The target is an HTH arsR-type domain-containing protein from Hyphomicrobiales.

Target sequence: MPSPAPDIEIAALGPAEIRSAAEVFKGLGHDGRLAALAFLADGEKSVGDICDHLHLNQPATSQILAALRASRLVAFRRDGKNVLYQLAAPELADLIRIAGRLKF

Starting nanobody binder, numbered sequentially along the chain: QVQLQESGGGLVAAGGSLRLSCAASGNISSINSMGWYRQAPGKERELVASILRVGATHYADSVKGRFTISRDNAKNTVYLAMASLKPEDTAVYYCAAANDPQDEEIYTDPEDYDYWGQGTQVTVSS

All structures and effects here are computed by comparing predicted complexes, and none is measured.

## Variant 1

Binder Thr108, in CDR3, only grazes target Arg77 and Arg78. Which way does predicted affinity move with T108D?

Result: Downward. Asp108 forms a salt bridge with target Arg77, but burying a charge means shedding water, which may cost more than the pairing returns. The starting design remains the parent, the best design so far.

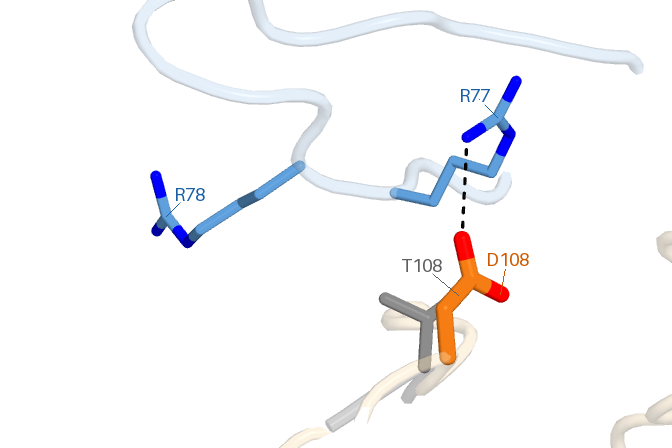
T108D beside target Arg77 and Arg78, with the old side chain gray, the new one orange and target residues blue. These views use one predicted model apiece and draw its polar contacts as dashes; the discussion ignores those that don't recur across predictions.

## Variant 2

Binder Leu52, in CDR2, brushes target Ala75. Judge L52M: does predicted binding drop?

Result: Yes, it drops, and the change is discarded. Met52 packs against target Ala75, but the flexible chain may support the binder's loop less well than branched leucine.

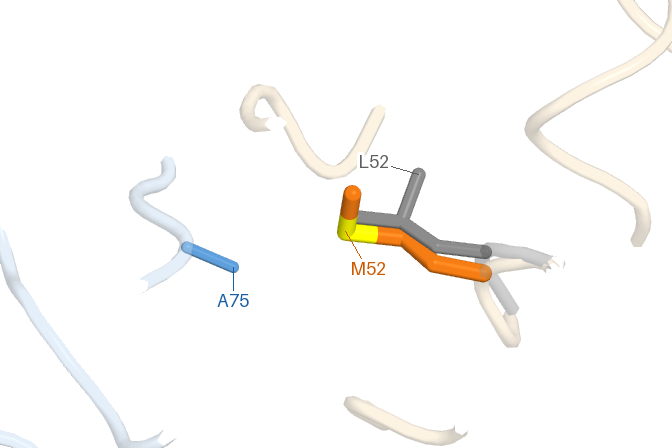
L52M with target Ala75.

## Variant 3

Binder Glu105, in CDR3, rests on target Phe76 and forms a salt bridge with Arg78. Say we introduce E105Y: gain, loss or no real change in predicted binding?

Result: No real change, so the parent stays. Tyr105 keeps the packing but loses the bridge. New contacts elsewhere may compensate: binder Asp100 pairs with target Arg72, while binder Asp103 and Glu104 pack against target Phe76 and Ala75, respectively.

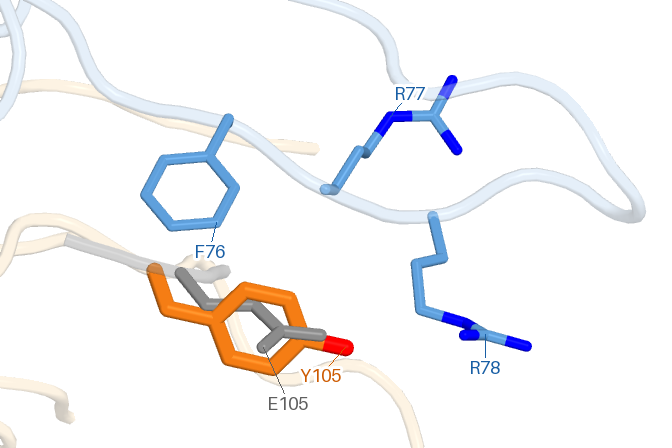
E105Y with target Phe76, Arg77 and Arg78.

## Variant 4

Binder Glu104 makes a backbone hydrogen bond with target Phe76, Glu105 contacts target Phe76 and Arg78, and Thr108 lies at the fringe. Does combining E104M, E105I and T108D improve on the parent?

Result: No, it is a predicted step backward. Met104 keeps the backbone bond and packs against target Arg72, Val74 and Ala75. Ile105 touches target Phe76 but gives up the Arg78 bridge, and Asp108 again pairs with target Arg77. T108D is unfavorable alone, so it may explain part of the loss.

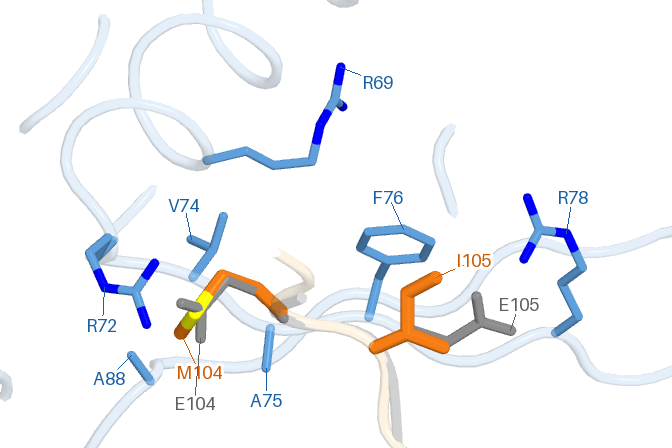
E104M and E105I with target residues including Arg72, Val74, Ala75, Phe76 and Arg78.

## Variant 5

Binder Glu104 holds target Phe76 through its backbone, with no steady side-chain contact. What does E104T alone do to predicted affinity?

Result: It raises it, and this variant becomes the parent. Thr104 retains the bond and adds packing against target Arg72 and Phe76. A short side chain probably fits well beside the target strand, and threonine's branching suits an extended backbone.

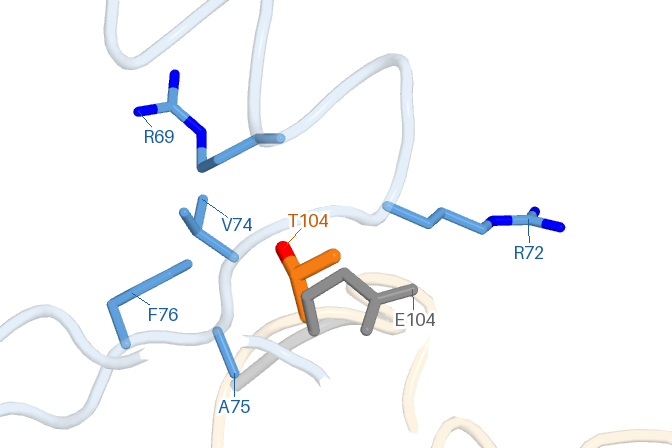
E104T with target Arg69, Arg72, Val74, Ala75 and Phe76.

## Variant 6

Binder Val54, in CDR2, grazes target Arg72 and Ala88. In CDR3, Asp103 forms a salt bridge with target Arg72, and Ile106 packs against target Ala75 and Gln86 while bonding to the Phe76 backbone. Suppose V54I, D103N and I106H are introduced: what happens to binding?

Result: It is predicted to weaken, so none is kept. Ile54 packs against target Ala88, but Asn103 loses steady contact. His106 retains the backbone bond and trades its packing for a hydrogen bond to target Gln86. Either the lost charge pair or the lost nonpolar contact could be responsible.

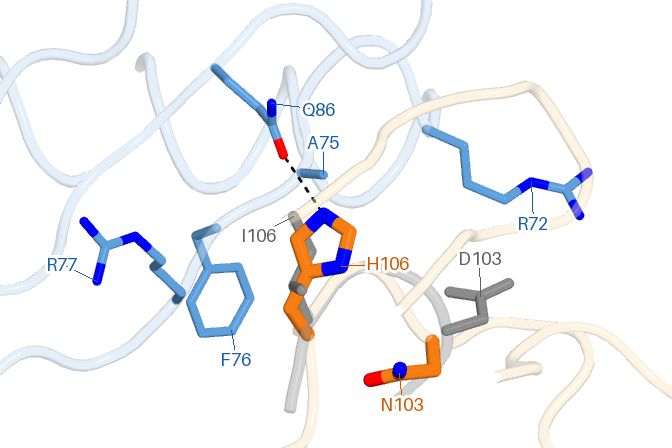
I106H and D103N with target Arg72, Ala75, Phe76, Arg77 and Gln86.

## Variant 7

Binder Val54 lies loosely near target Arg72 and Ala88, and Gln102, in CDR3, skims target Phe76. Which way does predicted affinity move with V54L and Q102D?

Result: Upward, and both changes enter the parent. Leu54 packs against target Ala88, and Asp102 forms a salt bridge with target Arg72. Longer nonpolar reach and a complementary charge are both plausible contributors, though their effects cannot be separated.

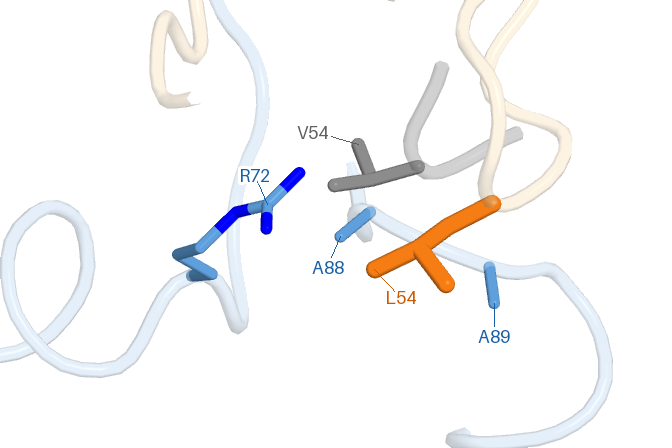
V54L with target Arg72, Ala88 and Ala89.

## Variant 8

Binder Ile28 and Ser30, in CDR1, and Asp100, in CDR3, have no steady target contact. Judge I28T, S30G and D100N together: does predicted binding drop?

Result: No, it climbs, and all three are carried forward. None of the new residues makes steady contact either. The salt bridge to target Arg72 passes from binder Asp102 to Asp103, and Asp102 settles against target Phe76. Binder Ala56 loses its packing with target Gln86 and its backbone bond with Ala88. These shifts do not clearly explain the gain, which may come indirectly from loop shape.

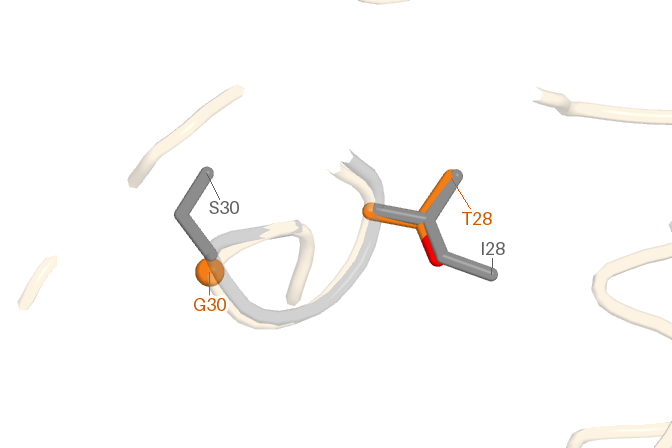
I28T and S30G, with the old binder laid onto the new pose and no target residue close enough to draw.

## Variant 9

Binder Thr104 now packs against target Arg69 and bonds to the Phe76 backbone, while Thr108 grazes target Arg77 and Arg78. Say we introduce T104M and T108W: gain, loss or no real change?

Result: A large predicted loss, and the parent stays. Met104 keeps the backbone bond and packs against target Arg72, Ala75 and Phe76 in place of Arg69. Binder Asp103 loses its packing with target Arg72, and Trp108 hardly reaches target Arg77. The added bulk may disturb CDR3, though neither change is tested alone.

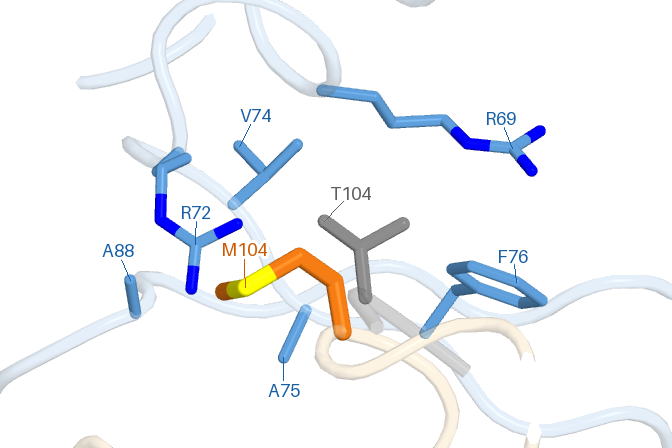
T104M with target residues including Arg69, Arg72, Ala75 and Phe76.

## Variant 10

Binder Thr57, in CDR2, bonds through its backbone to target Gln86. Asp103 pairs with target Arg72, and Thr104 contacts target Arg69 and Phe76. Do T57A, D103G and T104D together improve on the parent?

Result: No, predicted binding is on par, and they are not kept. Ala57 preserves the backbone bond, while Gly103 loses contact. Asp104 holds onto target Phe76 and forms a salt bridge with Arg69, and binder Ala56 regains its bond with target Ala88. These gains may offset the lost Arg72 bridge.

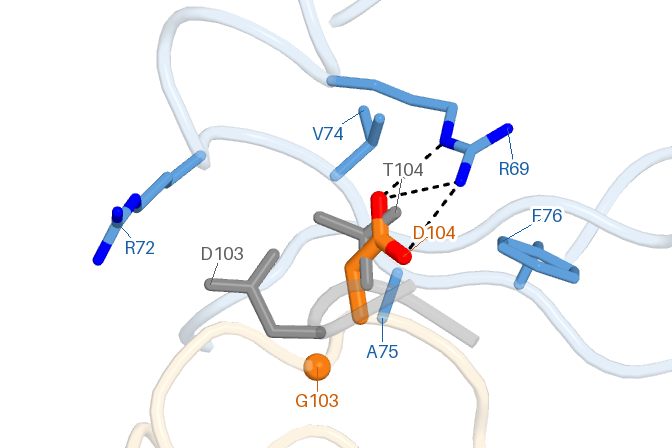
T104D and D103G with target Arg69, Arg72, Val74, Ala75 and Phe76.

## Variant 11

Binder Leu54 sits against target Ala88. What does L54M do to predicted affinity?

Result: It leaves it about the same, so leucine stays. Met54 reaches both target Ala75 and Ala88. Either nonpolar side chain seems to suit this patch, with methionine's extra contact perhaps balanced by the cost of fixing its flexible chain.

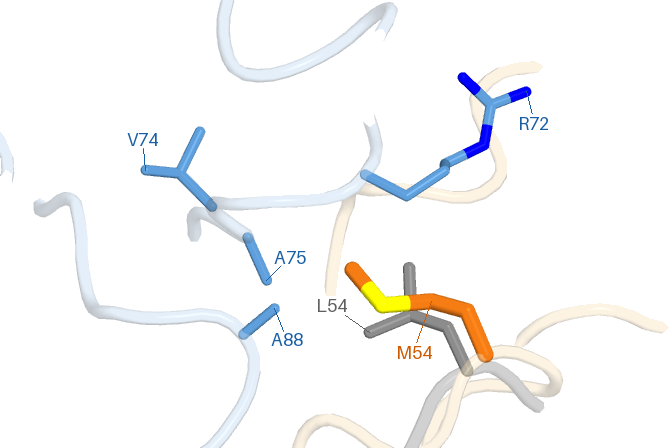
L54M with target Arg72, Val74, Ala75 and Ala88.

## Variant 12

Binder Gly55, in CDR2, makes only glancing contact with target Ala88. Suppose G55F is introduced: what happens to binding?

Result: Little change is predicted, and glycine stays. Phe55 also just skims target Ala88, suggesting that the ring finds room but no surface to settle on.

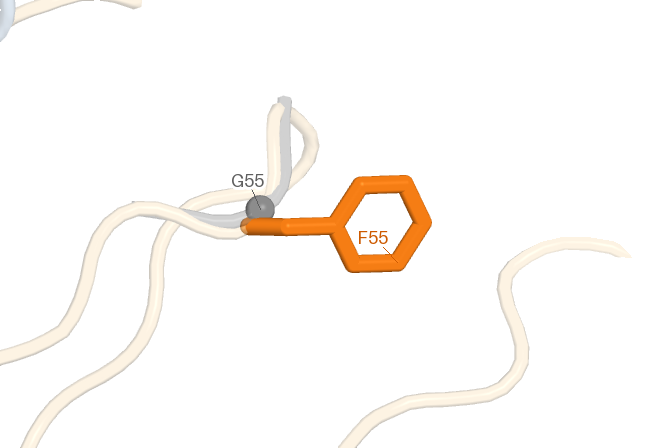
G55F, with no target residue close enough to draw.

## Variant 13

Binder Leu54 packs against target Ala88, while Ile106 packs against target Ala75 and bonds to the Phe76 backbone. Which way does predicted affinity move with L54G and I106F?

Result: Sharply downward, so both are discarded. Gly54 scarcely reaches target Ala88, and binder Ala56 loses its packing there too. Phe106 keeps the old contacts and adds target Arg77 and Gln86. Stripping the nonpolar cover from Ala88 is a likely cost, although the larger ring could also shift the fit.

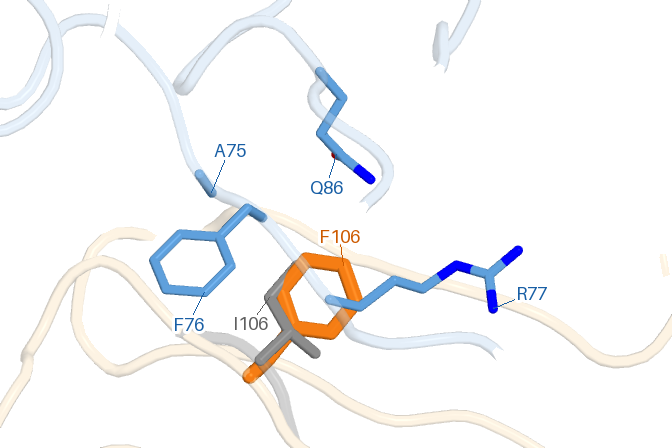
I106F with target Ala75, Phe76, Arg77 and Gln86.

## Variant 14

Binder Gly55 brushes target Ala88, and Asp102 rests on target Phe76. Judge G55S with D102K: does predicted binding drop?

Result: Yes, it drops, and the parent stays. Ser55 grazes target Ala88 and Pro90. Lys102 leaves target Phe76 and sits loosely by Arg72, while binder Asp103 loses its salt bridge to that arginine. A positive charge probably suits this neighborhood poorly, though the serine may contribute.

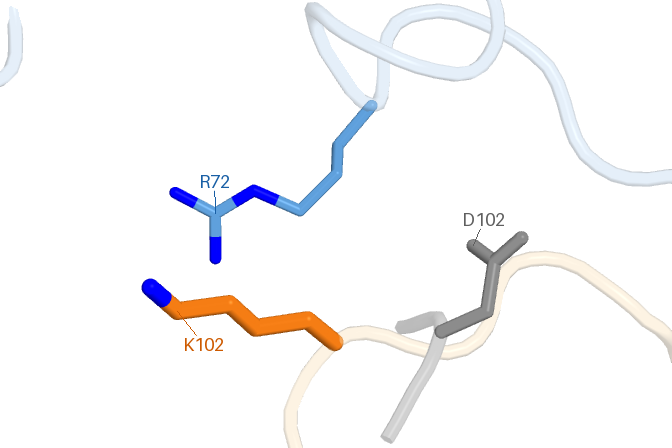
D102K with target Arg72, the old binder laid onto the new pose.

## Variant 15

Binder Ser33, in CDR1, has no steady target contact, Thr57 bonds to target Gln86, and Asp103 pairs with target Arg72. Say we introduce S33N, T57A and D103L: gain, loss or no real change?

Result: A predicted loss, so none is kept. Asn33 makes no steady contact, and Ala57 retains the backbone bond. Leu103 packs against target Arg72 but cannot pair with its charge. That may matter more than in variant 10, where binder Asp104 supplies another bridge.

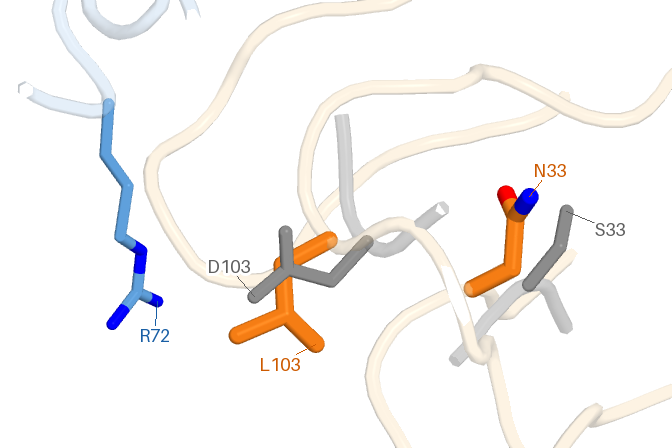
D103L and S33N with target Arg72.

## Variant 16

In CDR2, binder Ala56 packs against target Ala88, and His58 packs against and hydrogen-bonds to target Arg77. Binder Thr104 contacts target Arg69 and Phe76. Do A56H, H58Q and T104Y together improve on the parent?

Result: No, this is a large predicted step backward. The complex cannot be placed reliably, so its contacts are unknown. Crowding at binder positions 56 and 104, or loss of the histidine's hold on target Arg77, could each play a part.

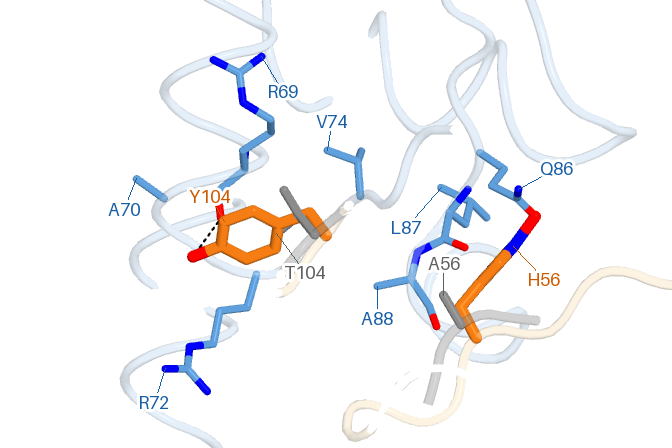
T104Y and A56H with target residues including Arg69, Arg72, Val74, Gln86 and Ala88.

## Variant 17

Binder Glu105 packs against target Phe76 and forms a salt bridge with Arg78. What does E105W do to predicted affinity?

Result: It lowers it, and glutamate stays. Trp105 packs against both residues without the bridge, and binder Asp102 loses its contact with target Phe76. Since tyrosine is tolerated in an earlier parent, the lost charge may not be the whole story; the larger ring may crowd the loop.

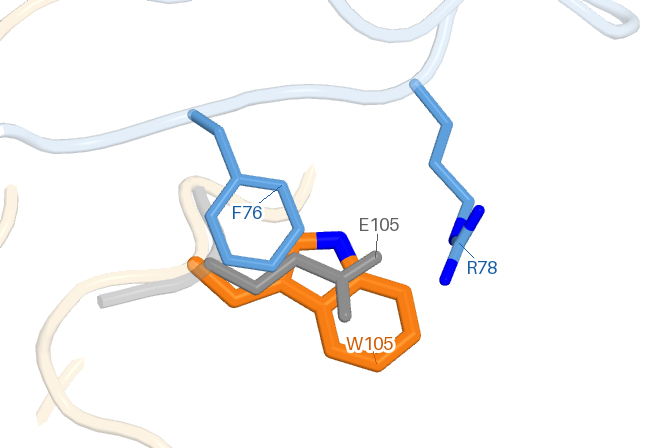
E105W with target Phe76 and Arg78.

## What this target wants

The best design is variant 8, which carries I28T, S30G, V54L, D100N, Q102D and E104T. It is predicted to bind far better than the start, with a confidently modelled interface.

Final sequence: QVQLQESGGGLVAAGGSLRLSCAASGNTSGINSMGWYRQAPGKERELVASILRLGATHYADSVKGRFTISRDNAKNTVYLAMASLKPEDTAVYYCAAANNPDDTEIYTDPEDYDYWGQGTQVTVSS

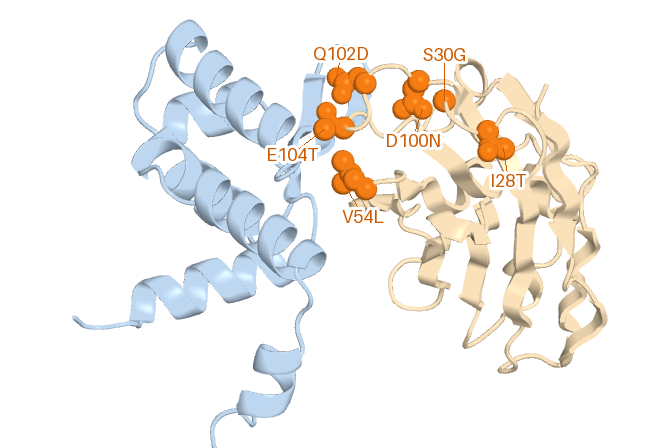
The whole final complex, with the target pale blue, the binder pale orange and side chains that differ from the start as orange spheres.

The predictions favor a CDR3 that lies along the target strand, with binder positions 104 and 106 bonding to the backbone of target Phe76. Position 104 does best with short threonine, and aspartate is tolerated in combination. Isoleucine at 106 covers target Ala75. Acidic side chains suit the surrounding target arginines: binder Asp103 pairs with Arg72 and binder Glu105 with Arg78, while binder Asp102 rests on target Phe76. Neither bridge appears indispensable when other contacts form.

In CDR2, the predictions favor leucine or methionine at 54 and a small residue at 56, both against target Ala88. Binder His58 holds target Arg77. Position 57 meets target Gln86 through its backbone, and 55 tolerates bulk without benefit.

Taken singly, the binder changes to avoid are Met52, Trp105 and Asp108. Bulky residues at 104, glycine at 54, lysine at 102 and replacements for Ile106 are also suspect, though they appear only in combinations. An added contact or salt bridge does not by itself ensure better predicted binding.